# Designing a minibinder against the conjugal transfer protein TraD

Target, TraD from Pseudomonadota (possibly a single domain): MSLARTREQLRKEDTRHKIELGGLVIKAGLGDEDKAVILGALLEAADALQSPNGSAERRRLLETGKRAFTTGE

Starting design, an 88-residue minibinder: SESAAEKIWDIFNKAIDIALDDDDDGLKDLEKELKDIVDKSADRDALTQAIKDQKAFVEVLEKSDDPEMKAVAKTFTKLIKIIEDAVS

The site covers a helical stretch of TraD from Glu8 to Lys27, plus Ala68 to Thr71 near the end of its chain. All the structures and binding effects described here come from prediction rather than measurement. Each trial mutates the binder and is compared with the parent sequence, the best design up to that point.

## Trial 1: Ile16Trp and Leu20Phe

Both mutations put aromatic rings on the binder's first helix. The starting design has no reliably modelled position on TraD, so the old contacts are unknown. The pair is predicted to bind more weakly and is dropped. Its placement is also uncertain, leaving the loss unexplained.

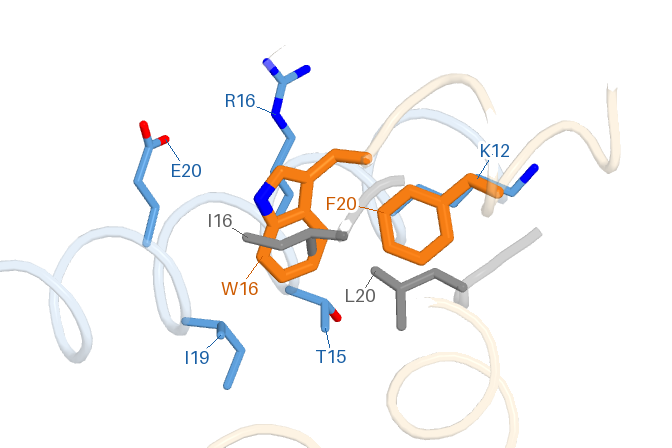
Ile16Trp and Leu20Phe with target Lys12, Thr15, Arg16, Ile19 and Glu20; old side chains are gray, new ones orange and target residues blue. In every panel, a dashed line is a polar contact in that particular model; only those that persist from model to model count as bonds in the text.

## Trial 2: Leu20Tyr and Phe57Met

Leu20 gains a ring, while Phe57 on the third helix loses one. Neither has known partners. Predicted binding is weaker, so the parent sequence stays. The variant does not dock convincingly, and neither mutation can be singled out.

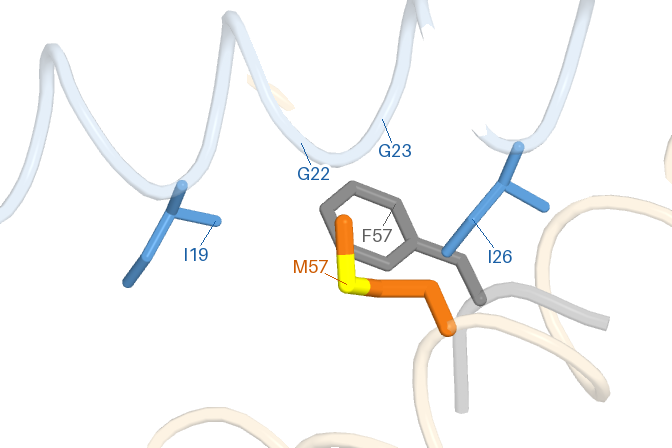
Phe57Met with target Ile19, Gly22, Gly23 and Ile26.

## Trial 3: Glu2Lys

This reverses a charge near the binder's N-terminus, where no contacts are established. Predicted binding is about the same, and the mutation is not kept. Lys2 finds no lasting partner, which probably makes its charge unimportant.

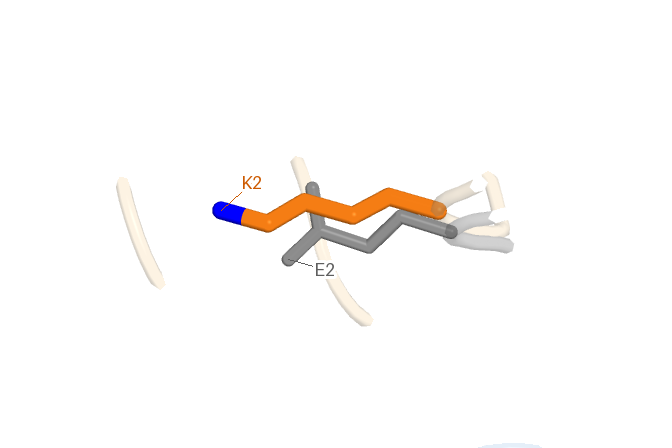
Glu2Lys, with no target residue close enough to draw.

## Trial 4: Ile16Arg and Gln49Arg

Arginines replace residues on the first and third helices whose partners are unknown. This variant is predicted to bind more weakly and is discarded. With no trustworthy model of the complex, the cause is unclear.

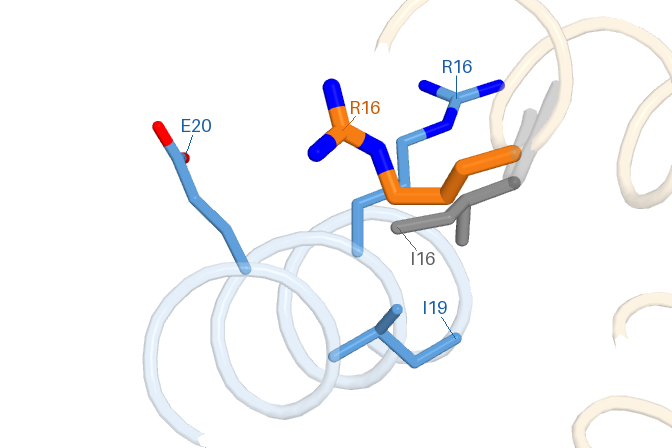
Ile16Arg with target Arg16, Ile19 and Glu20.

## Trial 5: Leu20Ala and Met69Tyr

Leu20 shrinks, and Met69 on the fourth helix becomes aromatic. Again, the old contacts are unknown. Weaker predicted binding leaves the starting design as the parent sequence. The docking remains too uncertain to say why.

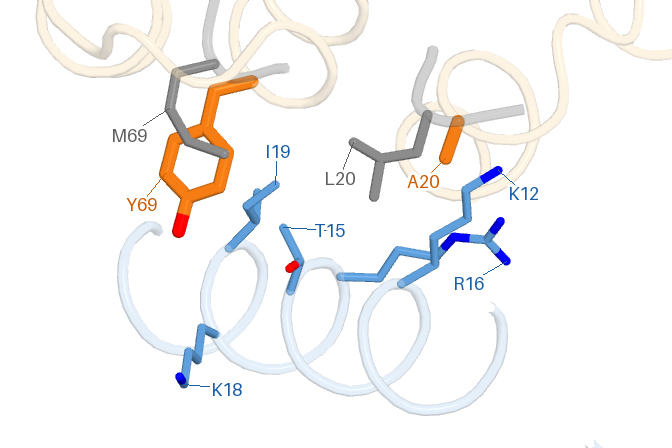
Leu20Ala and Met69Tyr with target Lys12, Thr15, Arg16, Lys18 and Ile19.

## Trial 6: Ala5Met

Ala5, early in the first helix, has no established partner. With methionine there, the binder is predicted to bind more tightly, and this becomes the parent sequence. The complex now has a well-defined arrangement, with Met5 resting against target Phe69 and Thr71. The longer nonpolar side chain probably anchors the helix on a patch that alanine cannot reach.

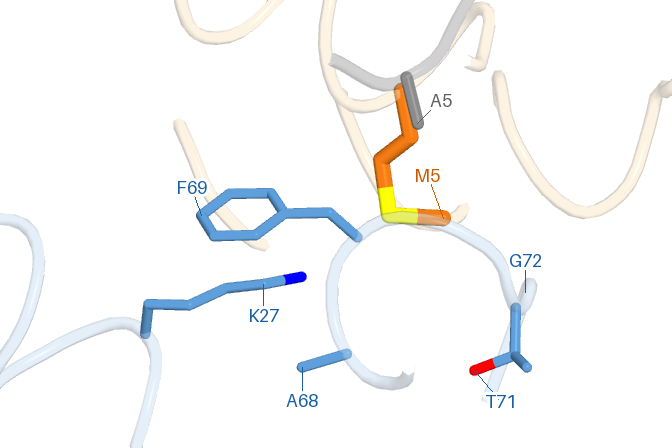
Ala5Met with target Lys27, Ala68, Phe69, Thr71 and Gly72.

## Trial 7: Trp9Leu

One turn along, Trp9 lies against target Gly23, Leu24, Lys27 and Phe69. The leucine variant is predicted to bind far more weakly, so Trp9 stays. The binder loses its well-defined placement. Glycine leaves open space on a helix surface, and a broad ring probably covers that space better than leucine can.

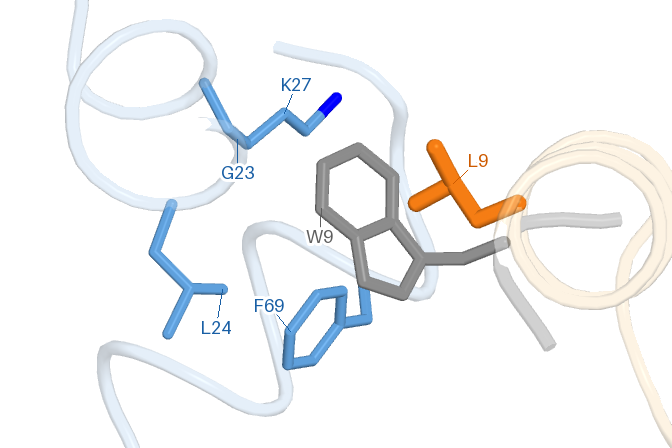
Trp9Leu with target Gly23, Leu24, Lys27 and Phe69.

## Trial 8: Ile16Tyr

Binder Ile16 nestles against target Arg16, Ile19 and Glu20. Tyrosine brings a large drop in predicted binding and is rejected. Once more, the binder has no reliable placement. The spot may be too tight for a larger side chain, which would also fit the paired losses with tryptophan and arginine here.

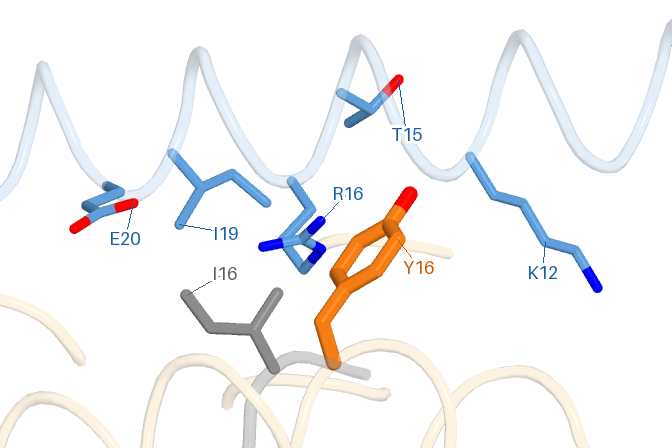
Ile16Tyr with target Lys12, Thr15, Arg16, Ile19 and Glu20.

## Trial 9: Ala56Arg

Ala56, on the third helix, only grazes target Ile26. Predicted binding hardly changes, and the parent sequence stands. Arg56 makes the same glancing contact, suggesting that its extra length points away from the interface.

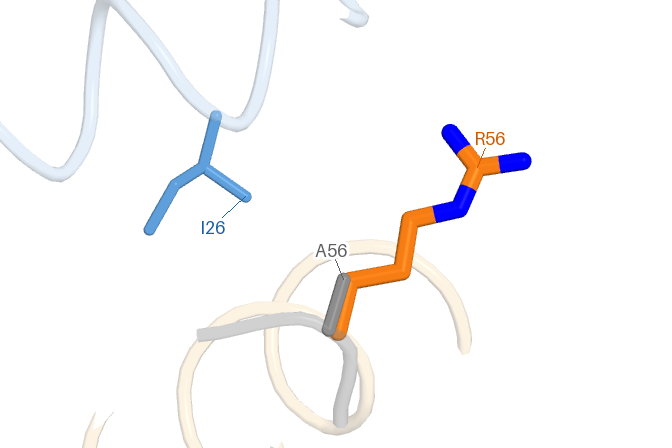
Ala56Arg with target Ile26.

## Trial 10: Met69Tyr

Binder Met69 touches target Ile19. Tried alone, tyrosine is predicted to bind more tightly and is carried forward. Tyr69 keeps the same partner, so the contacts do not explain the gain, though a rigid ring may cover Ile19 better. The loss in trial 5 may therefore reflect Leu20Ala or the absence of Met5.

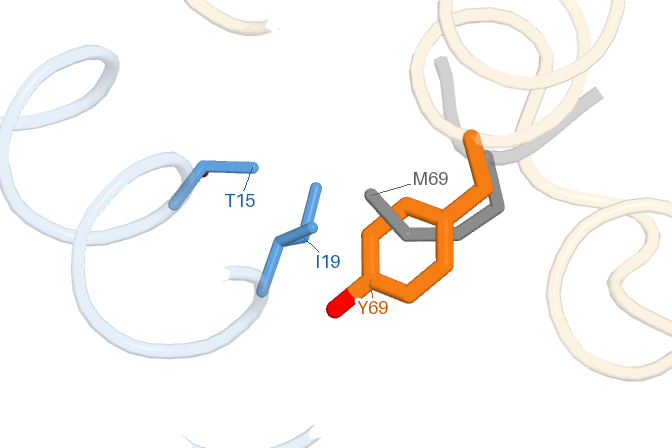
Met69Tyr with target Thr15 and Ile19.

## Trial 11: Glu6Thr and Asp43Glu

Glu6 leans on target Phe69, while Asp43, in a binder loop, touches and hydrogen-bonds to target Thr71. The double mutant is predicted to bind more weakly and is set aside. Thr6 hydrogen-bonds to the backbone of Phe69, but Glu43 has no steady partner, and binder Asp53 no longer rests on target Lys27. These losses may outweigh the new bond, though the two mutations cannot be separated.

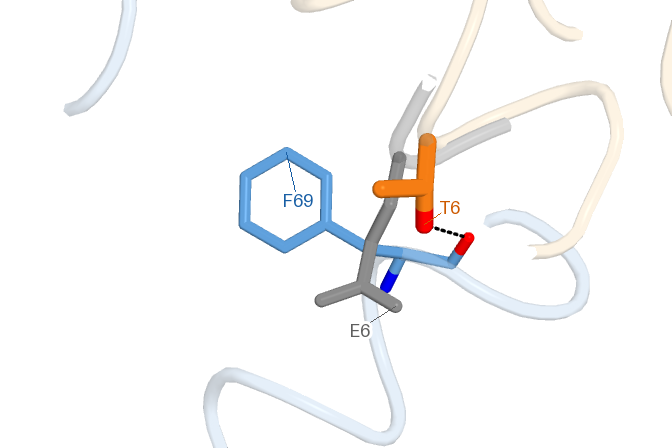
Glu6Thr with target Phe69.

## Trial 12: Trp9Phe and Phe57His

Trp9 covers target Gly23, Leu24, Lys27 and Phe69, and Phe57 sits against target Ile19, Gly23 and Ile26. Tighter predicted binding makes this pair part of the parent sequence. Both new rings keep those partners, and His57 adds a hydrogen bond to the backbone of Ile19. Elsewhere, binder Val72 now meets Ile19, while binder Asp17 comes close to the similarly charged target Glu13. The hydrogen bond is a plausible source of the gain, but neither mutation is tested alone.

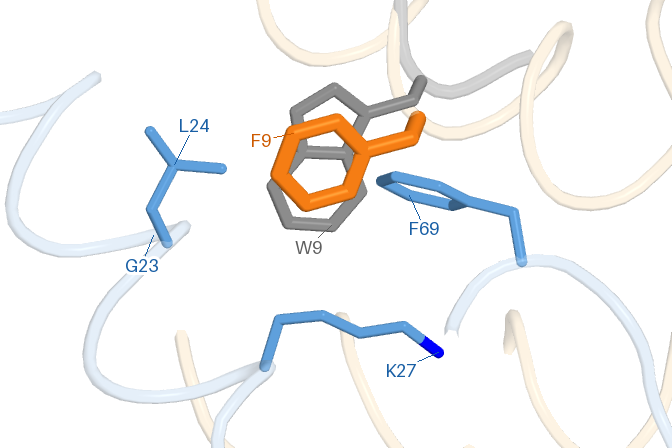
Trp9Phe with target Gly23, Leu24, Lys27 and Phe69.

## Trial 13: Glu6Lys and Asp17Thr

Glu6 contacts target Phe69. Asp17 lies against target Arg16 and forms a salt bridge with it, but is also near target Glu13. Together the mutations are predicted to bind more tightly, and both are kept. Lys6 still rests on Phe69, while Thr17 only brushes Arg16. Relieving repulsion from Glu13 may be worth more than the salt bridge, although the charge reversal at position 6 could also contribute.

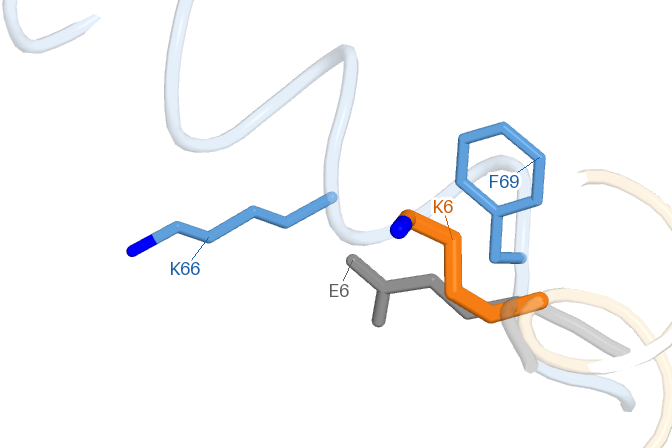
Glu6Lys with target Lys66 and Phe69.

## Trial 14: Leu20Ile

Binder Leu20 contacts target Thr15 and Arg16, with a backbone hydrogen bond to target Lys12. Isoleucine makes little difference to predicted binding, so leucine stays. Ile20 lacks the hydrogen bond but lies against all of these residues, and its similar nonpolar bulk probably does much the same job.

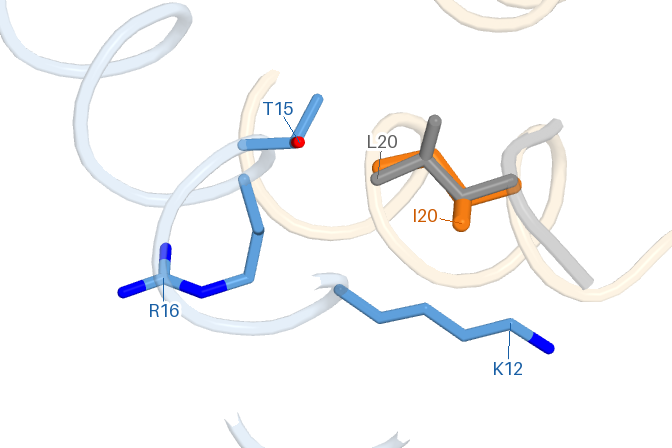
Leu20Ile with target Lys12, Thr15 and Arg16.

## Trial 15: Lys7Gln

Lys7, on the first helix, makes no persistent contact with TraD. The glutamine variant is predicted to bind about as tightly and is not adopted. Gln7 has no partner either, as expected if this position faces solvent.

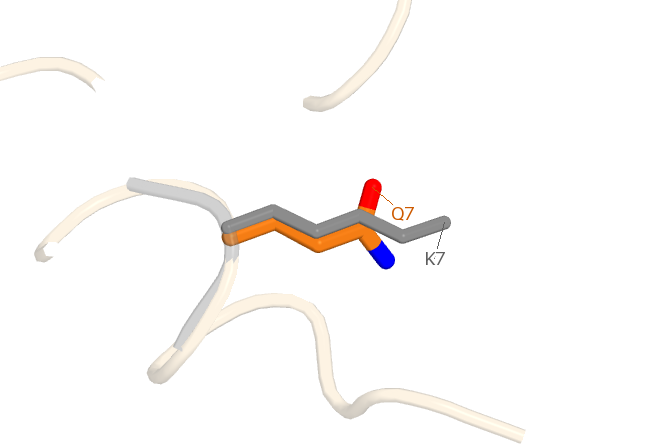
Lys7Gln, with no target residue near enough to show.

## Trial 16: Phe9Trp and Asp43Asn

In the current parent sequence, Phe9 touches target Gly23, Leu24 and Phe69, and Asp43 hydrogen-bonds to target Thr71. Predicted binding stays roughly level, and neither mutation is kept. Trp9 also reaches target Lys27, but Asn43 only skims Thr71, and binder Val72 loses touch with target Ile19. The effects may cancel, or each may be small.

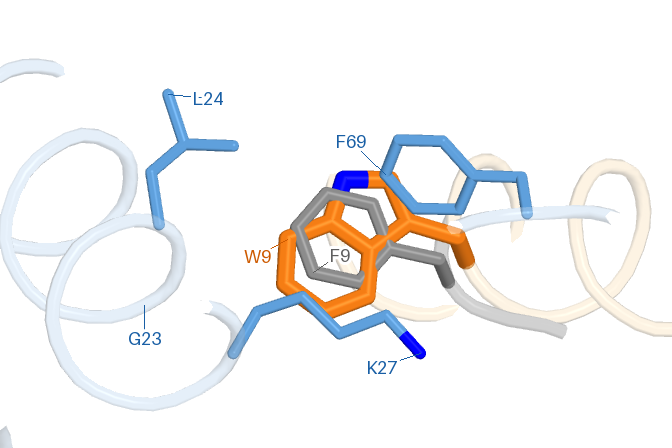
Phe9Trp with target Gly23, Leu24, Lys27 and Phe69.

## The resulting design

The best design comes from trial 13 and carries Ala5Met, Glu6Lys, Trp9Phe, Asp17Thr, Phe57His and Met69Tyr. It is predicted to bind far more tightly than the starting design, with a confidently modelled interface.

Final sequence: SESAMKKIFDIFNKAITIALDDDDDGLKDLEKELKDIVDKSADRDALTQAIKDQKAHVEVLEKSDDPEYKAVAKTFTKLIKIIEDAVS

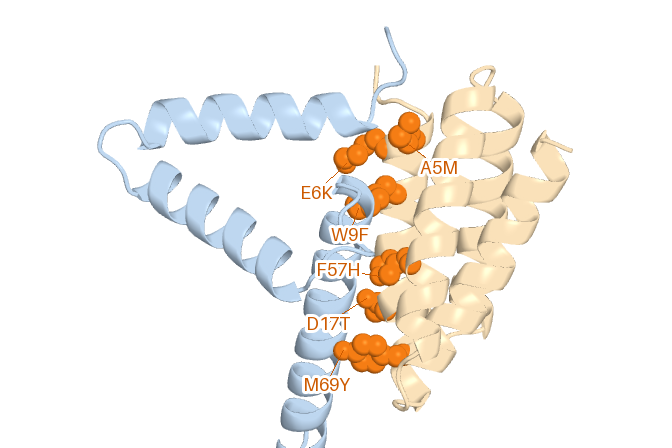
The final complex, with the target pale blue, the binder pale orange and side chains that differ from the start as orange spheres.

## What TraD wants from a binder

The predictions favor nonpolar coverage of two areas. Around target Phe69, Gly23 and Leu24, they favor methionine at binder position 5 and an aromatic ring, phenylalanine or tryptophan, at 9. Around target Ile19, they favor compact isoleucine at 16 and tyrosine at 69, supported by Leu61 and Val72. Position 20 accepts leucine or isoleucine. At 57, histidine offers both a ring and a hydrogen bond to the target backbone, though its support comes from a paired mutation, as does that for Lys6 and Thr17.

Polar contacts complete the modelled interface. Binder Asn13 and Asp43 hydrogen-bond to target Glu20 and Thr71, respectively, while binder Asp21, Asp53 and Glu68 form salt bridges with target Lys12, Lys27 and Arg11. These are largely untested, and the substitutions tried at 2, 7 and 56 change little.

The predictions argue most strongly against leucine at 9 and a bulky residue such as tyrosine at 16. More tentatively, they discourage lengthening Asp43 or placing a negative charge at 17, close to target Glu13.